# Editing a minibinder against Sulfobacillus DsrE

The target is the sulfur reduction protein DsrE from Sulfobacillus, or possibly one domain of it. The site spans parts of two helices and the neighboring strands and loops, a surface mixing charged side chains with exposed backbone.

Target sequence: MAKLLVLIVSGPNDPAKVKAGLGFSIVSQQSEQVDDVKICFFADGVEVLAPGAIQPFESLIHKVQELGIFTMACQLHAEQKHLDDVIRKEQPTIDLHYVGEDLVKALTEGYQFVSF

Starting minibinder, 65 residues: DKSFFKSERSREKFRRQLERMNHIQMKVFLSLQKVSPEIMEKLEEILESEKDKAKIIESVLKILS

The predicted pose of the binder on its target:
Amino acid sequence: MAKLLVLIVSGPNDPAKVKAGLGFSIVSQQSEQVDDVKICFFADGVEVLAPGAIQPFESLIHKVQELGIFTMACQLHAEQKHLDDVIRKEQPTIDLHYVGEDLVKALTEGYQFVSF
Amino acid sequence: DKSFFKSERSREKFRRQLERMNHIQMKVFLSLQKVSPEIMEKLEEILESEKDKAKIIESVLKILS
């Protein structure tokens, strides 16, 4: 059974890739062939979570929450973009932290990585 | 065909999802489940009254079974 980590590295100026990553996560979580899906907003992808940028993706993010897909965002990249405080306040269901060790741990646990 | 868990595998998958969540994530996730108002009230009471995550998860799984 597959385990997926979906990296959203594209920002809100490439909405097709962001939507594809979120949509694939949703389809994968609902598949009996997939044991687990994790989402990580990484690099420019953290910008998706900002007020003013998130609106085109809100229905997909709502579905992600309904399905209980574990969703994290890189605190380092958010800090570099000055978005960490607002994301933490506005998106409390997204786990904002320094994700490096979690990504390495997921790799060692057999998660297959797919980036969008 | 109205049972919340379709299989033991889906029940175990749900348990593992809860184990990874913090309290806010768990509250939002459970609030979005399609359950009766009576079941929703029981879930909310457990989240308000119990601090031990393992006990919360056991109670949630029992309520939804």
């Amino acid at each position: 059974m597959a385990k997926l980590l979906v990296l959203i590295v594209s920002g809100p100026n490439d909405p097709a890739k962001v939507k594809a990553g979120l949509g694939f996560s949703i389809v994968s979580q609902q598949s009996e062939q997939v044991d687990d899906v994790k989402i990580c907003f990484f690099a420019d992808g953290v910008e998706v979570l900002a007020p003013g940028a998130i609106q085109p993706f809100e229905s997909l993010i709502h579905k992600v929450q309904e399905l209980g897909i574990f969703t994290m965002a890189c605190q380092l990249h958010a800090e570099q973009k000055h978005l960490d405080d607002v994301i933490r306040k506005e998106q409390p269901t997204i786990d904002l932290h320094y994700v490096g060790e979690d990504l390495v741990k997921a790799l060692t646990e057999g998660y297959q990585f797919v980036s969008f | 065909d109205k049972s919340f868990f379709k299989s033991e595998r889906s029940r175990e998958k749900f348990r593992r999802q809860l184990e990874r969540m913090n309290h806010i994530q768990m509250k939002v996730f459970l609030s979005l489940q399609k359950v009766s108002p009576e079941i929703m009230e029981k879930l909310e009471e457990i989240l308000e009254s119990e601090k031990d995550k393992a006990k919360i998860i056991e109670s949630v799984l029992k309520i939804l079974s």

All structures and binding effects here are computed, and none has been tested experimentally. Each design is compared with the parent, the best design up to that point. Residues belong to the binder unless labeled as the target's.

## Helix 1 and the start of helix 2

The first design combines R9K, I24Q and K42Q. R9, in helix 1, forms a salt bridge with target D35 and hydrogen-bonds to the backbone of target E32. I24, in helix 2, rests on target P92, while K42 in helix 3 has no lasting contact. This binder is predicted to underperform the parent. K9 lies against target M1 instead, and neither glutamine holds a contact. Either lost interaction could be responsible.

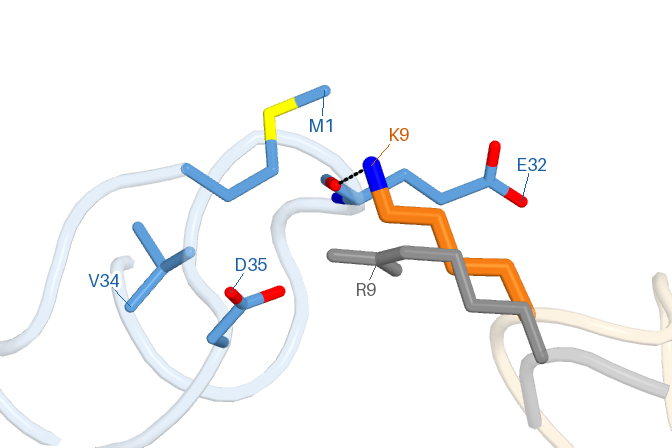
R9K beside target M1, E32, V34 and D35, with the old side chain gray, the new one orange and target residues blue. Only one of the repeated predictions is pictured each time, with dashes for its possible hydrogen bonds; a bond that most other predictions lack is treated as absent in the text.

If we introduce I24L alone, again at the contact with target P92, the models give tighter binding. Leucine touches the same proline, so the gain probably reflects a better fit against its nonpolar ring. I24L is carried forward.

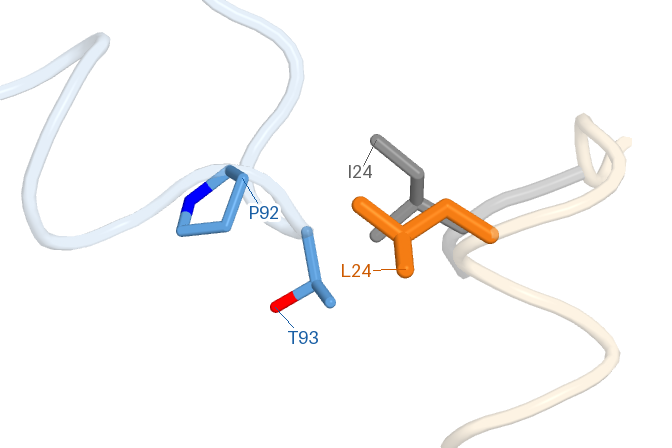
I24L beside target P92 and T93.

V28A trims a helix 2 valine that sits against target T93. The modeled interaction loses strength against the parent. Alanine only grazes the threonine, suggesting it is too short to fill this space, and a salt bridge from R9 to target E32 also disappears.

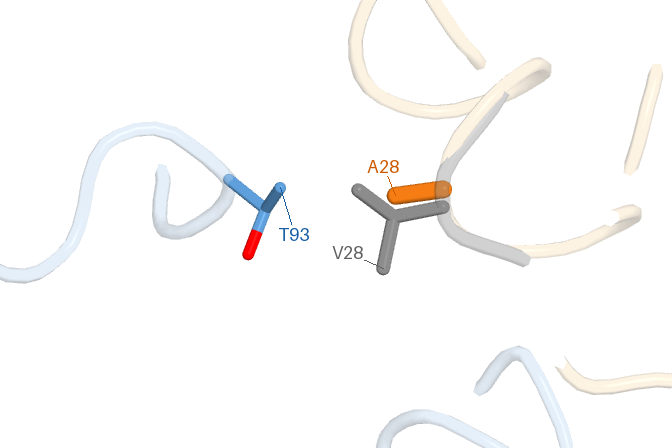
V28A beside target T93.

## Contacts along the target's backbone and helices

Next come Q17N, R20E and F29R. In helix 1, Q17 hydrogen-bonds to the backbone of target L67 and G68, and R20 pairs with target D36 near target K38. F29, in helix 2, covers target E66, L67 and G68. Predicted binding falls sharply, and the binder has no reliable placement. A glutamate facing an aspartate is a plausible problem, as is losing the aromatic ring, but the edits cannot be separated.

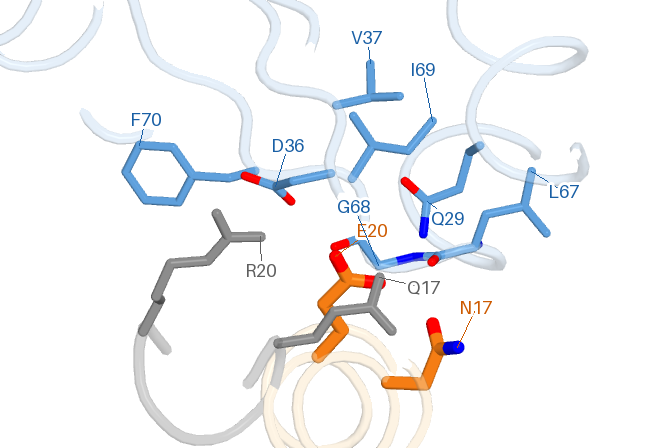
Q17N and R20E, laid onto the parent's pose, near target D36, L67, G68 and F70.

K13L replaces a helix 1 lysine that hydrogen-bonds to the backbone of target Q29 and V34. The predicted consequence is greatly weakened binding, with no dependable docking. Leucine's side chain cannot donate to backbone carbonyls, so the lysine's amino group probably serves as an anchor.

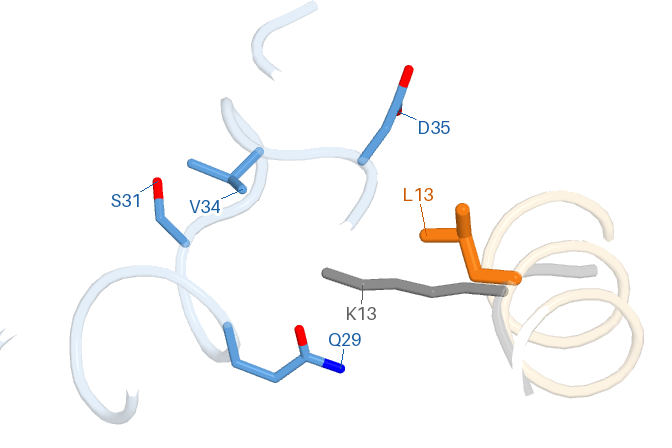
K13L near target Q29, S31, V34 and D35.

F29S, L32Y and Q33K rework the end of helix 2 and the following loop. F29 covers target E66 through G68, L32 leans on target Q65 and E66, and Q33 hydrogen-bonds to the backbone of target E66. The modeled complex seems far more loosely bound, and its arrangement is uncertain. Shrinking one packing residue while enlarging its neighbor may spoil the fit, though no single edit can be blamed.

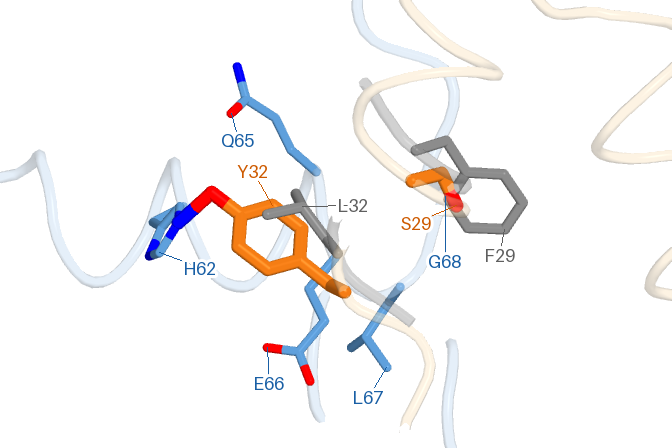
F29S and L32Y near target H62, Q65, E66, L67 and G68.

L32V changes only the leucine against target Q65 and E66. This binder is predicted to underperform the parent by a wide margin and finds no convincing position. Valine is shorter and branches next to the backbone, so it likely cannot reproduce leucine's fit.

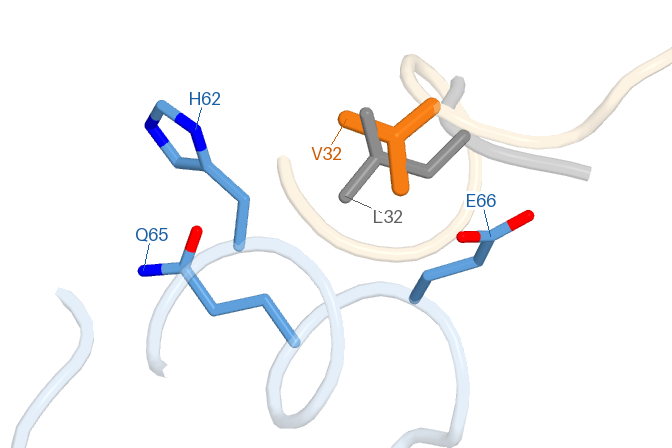
L32V near target H62, Q65 and E66.

If we introduce V28Y at the valine touching target T93, we see tighter predicted binding. Tyrosine keeps that contact and extends to target Q65, both lying against it and hydrogen-bonding to it. Spanning these residues apparently outweighs a lost contact between M21 and target G68. V28Y joins the parent.

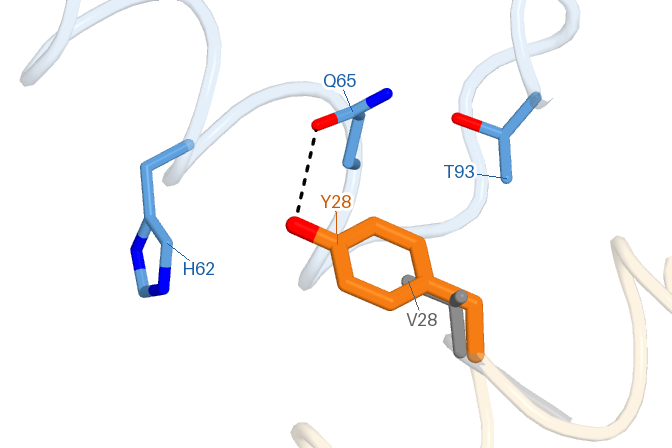
V28Y beside target H62, Q65 and T93.

## The acidic loop and the edges of the interface

R9L removes the arginine that pairs with target D35 and, in this parent, bonds to the backbone of target E32 and V34. The computed interaction loses a great deal of strength. L9 ends up against target Q29 and L67, and Q17 loses its bond to target G68. Although K13 and R16 gain contacts around target D35, the binder seems to have shifted into a poorer arrangement.

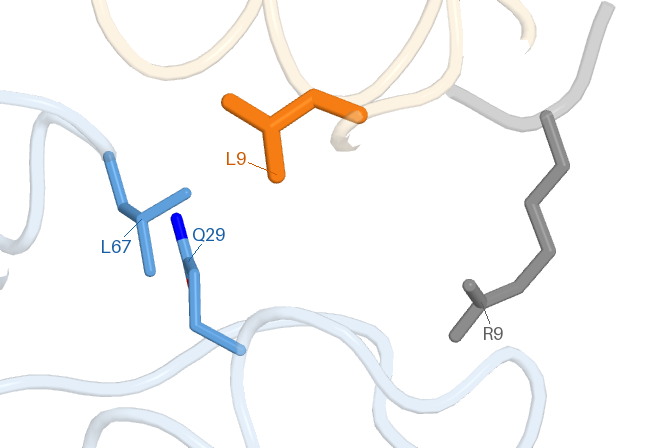
R9L near target Q29 and L67, with the old binder laid onto the new pose.

R9A, Q17K and F29Y alter the salt bridge to target D35, the backbone bonds to target L67 and G68, and the ring over target E66 and G68. Binding is expected to drop steeply, and no trustworthy complex emerges. Disturbing several attachment points at once may be too much, but this says little about any one edit.

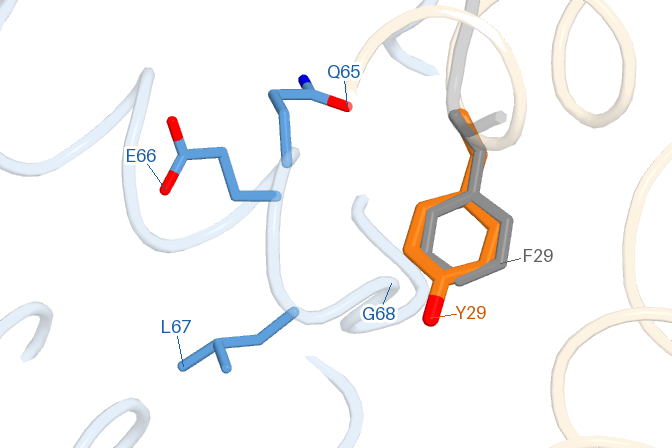
F29Y near target Q65, E66, L67 and G68.

L24Y puts a larger residue where leucine meets target P92. The modeled consequence is weakened binding. Tyrosine still touches the proline, but Q25 loses its backbone bond to target T93, and the contacts of R9 and K13 rearrange. The ring may be bulky enough to nudge the binder out of place.

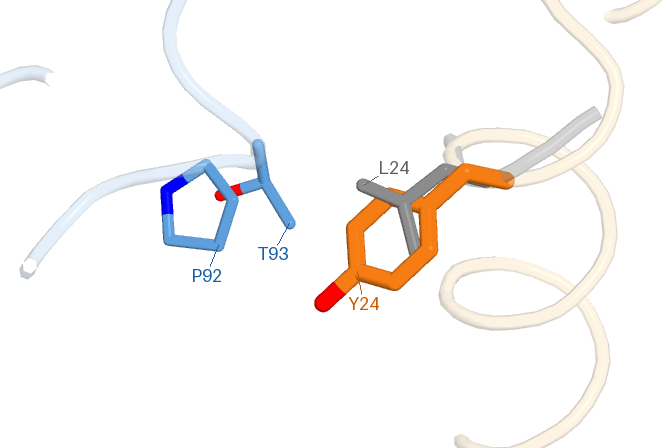
L24Y beside target P92 and T93.

E41K reverses a charge in helix 3, at a position with no persistent target contact. The predicted complex seems just as tightly bound. Lysine finds no partner either, which likely explains the indifference. The parent keeps E41.

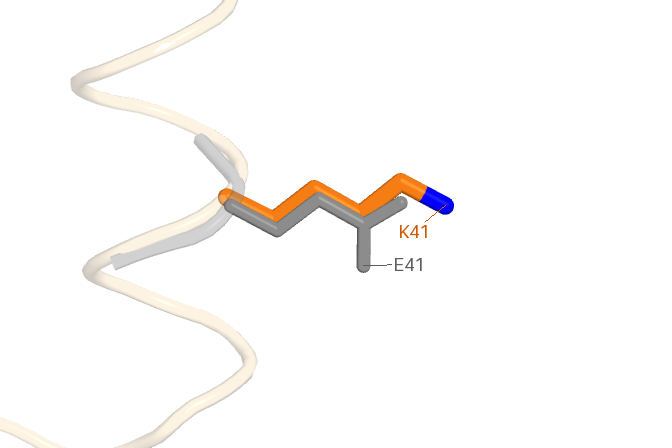
E41K, with no target residue close enough to draw.

## Around target Q65 to G68

Q17H, Y28H and K34H replace the glutamine bonded to the backbone of target L67 and G68, the tyrosine spanning target Q65 and T93, and a loop lysine paired with target E66. This binder is predicted to underperform the parent. H17 keeps the backbone bonds and adds one to target Q29. H28 still hydrogen-bonds to target Q65 but no longer packs against it, and H34 reduces the salt bridge to a hydrogen bond. Those losses may outweigh the gain.

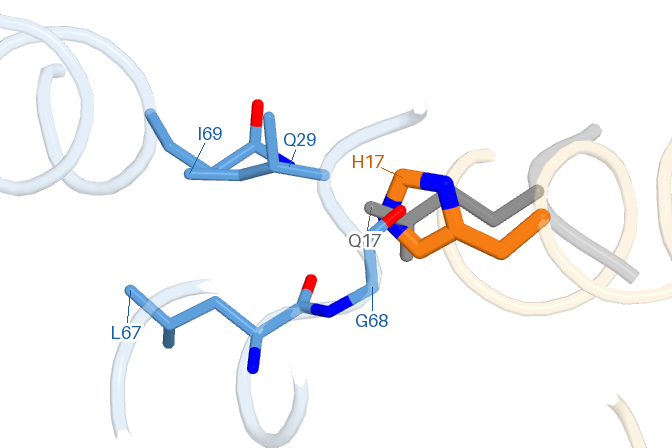
Q17H near target Q29, L67, G68 and I69.

If we introduce Q33S, shortening the loop residue bonded to the backbone of target E66, the models show much looser binding. Serine makes no stable contact, presumably for lack of reach. M21 regains its contact with target G68, but that does not compensate.

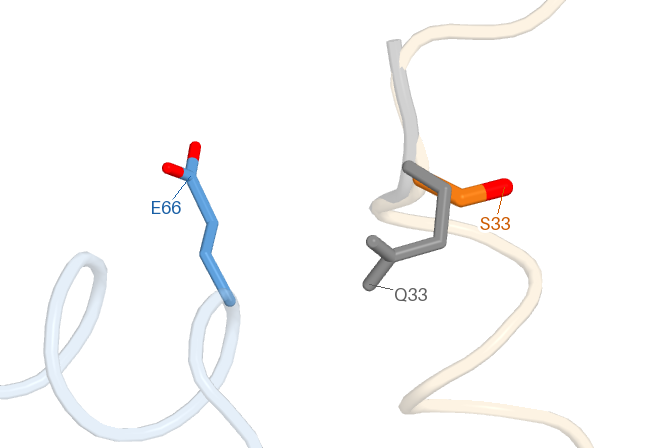
Q33S near target E66.

L32I swaps the leucine on target Q65 and E66 for its isomer. The modeled interaction loses much of its strength. Isoleucine touches the same residues, yet L24 leaves target P92, Q25 loses its backbone bond to target T93, and F29 comes off target E66. As with valine, branching beside the backbone may be the trouble, here apparently unseating helix 2.

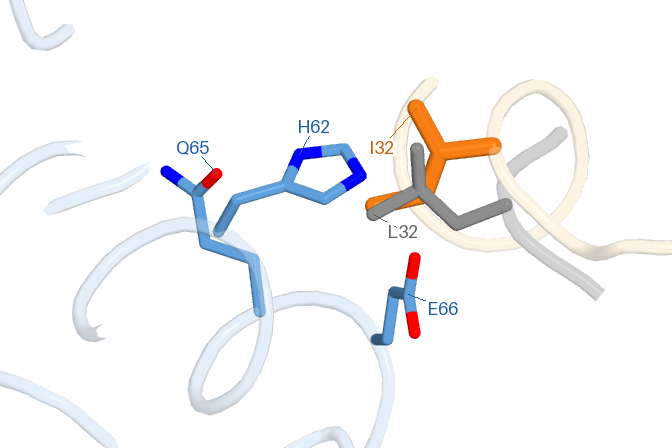
L32I beside target H62, Q65 and E66.

## Across both contact helices

R9I, L24A and Q33R change the residues contacting target D35, P92 and E66, respectively. Predicted binding goes far down, leaving the binder's placement unresolved. Simultaneous changes at widely separated contacts may leave too little to orient it.

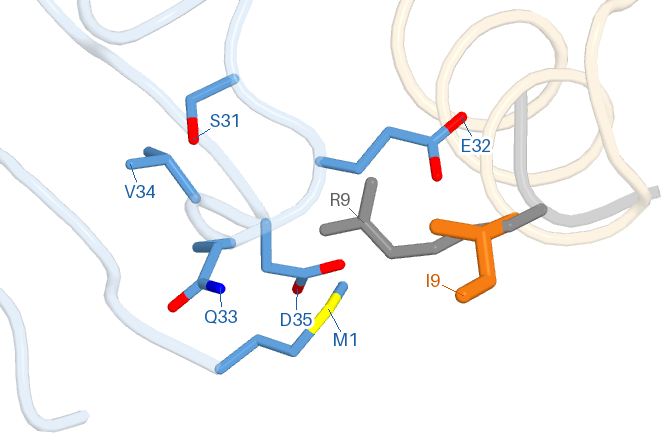
R9I near target M1, E32, V34 and D35.

R20F, M21R and Y28F come together. R20 pairs with target D36 and lies against target F70, the loop residue M21 just brushes target G68, and Y28 hydrogen-bonds to target Q65. The expected consequence is severely weakened binding, without a credible docked structure. The phenylalanines can make neither the salt bridge nor the hydrogen bond, which may explain it, though R21 could also contribute.

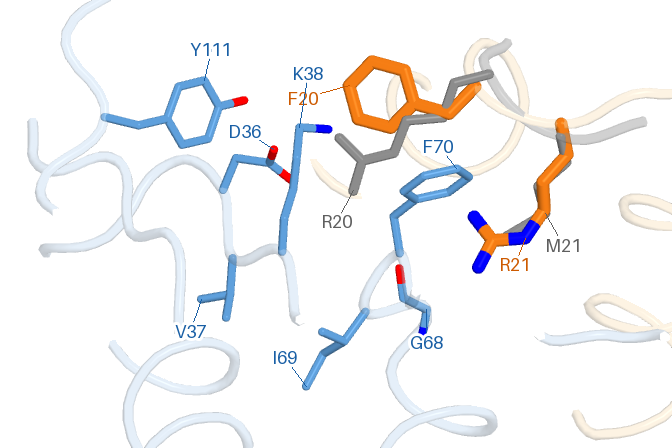
R20F and M21R near target D36, K38, G68 and F70.

R9L, E12K and Q17N all fall in helix 1. R9 holds target D35 and the nearby backbone, E12 has no regular partner, and Q17 bonds to the backbone of target L67 and G68. The modeled complex seems more tightly bound, and all three edits are kept. L9 now nestles against target M1 and E32, N17 keeps the bond to target G68, and K12 makes no steady contact. S7 gains a hydrogen bond to target E32, while K13 adds contacts with target S31 and D35.

Since R9L alone is predicted to be very harmful, its effect evidently depends on its companions. K12 may suit the acidic surroundings, or the shorter N17 may let the helix settle differently, but neither is tested alone.

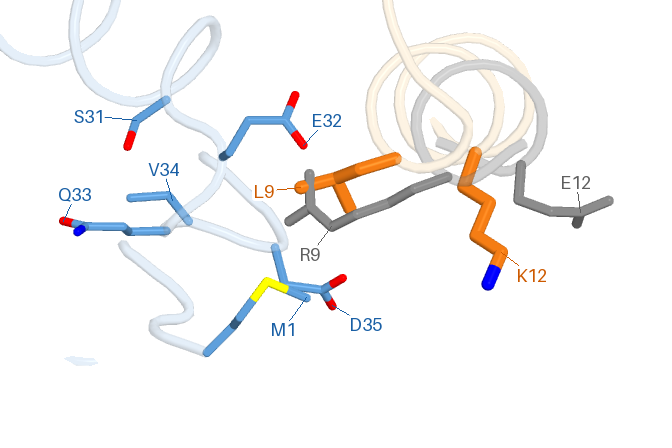
R9L and E12K near target M1, S31, E32, V34 and D35.

## What the target wants

The best design carries R9L, E12K, Q17N, I24L and V28Y. It is predicted to bind far better than the starting binder, with a confidently modeled interface.

Final sequence: DKSFFKSELSRKKFRRNLERMNHLQMKYFLSLQKVSPEIMEKLEEILESEKDKAKIIESVLKILS

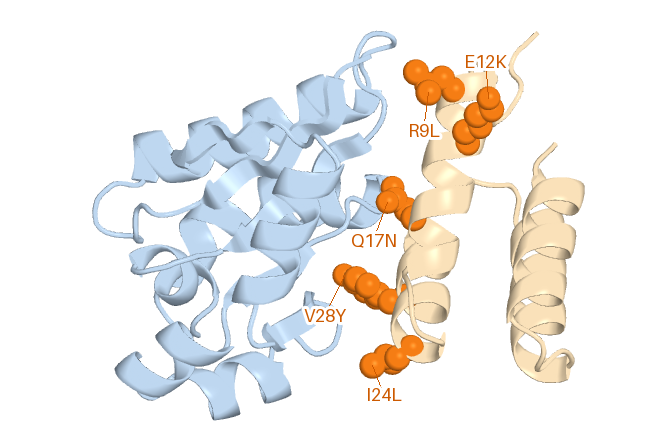
The final complex, with the target pale blue, the binder pale orange and side chains that differ from the start as orange spheres.

Along helix 1, the predictions favor positive charges and hydrogen-bond donors: K13 for the backbone of target Q29, S31 and V34, R16 and R20 for target D35 and D36, and an amide at 17 for target G68. Only K13 has the support of a single edit. Position 9 favors arginine unless leucine comes with K12 and N17.

Along helix 2, they favor close shape matching: leucine at 24 on target P92, tyrosine at 28 across target Q65 and T93, and leucine at 32 on target Q65 and E66. F29 covers target E66 through G68, though it is only ever edited alongside other residues. Polar contacts flank this patch, with Q25 reaching target T93 and D95, and Q33 and K34 holding target E66.

The predictions argue against leucine at 13, tyrosine at 24, alanine at 28, valine or isoleucine at 32, and serine at 33. Reversing the charge at 41, away from the interface, makes no appreciable predicted difference.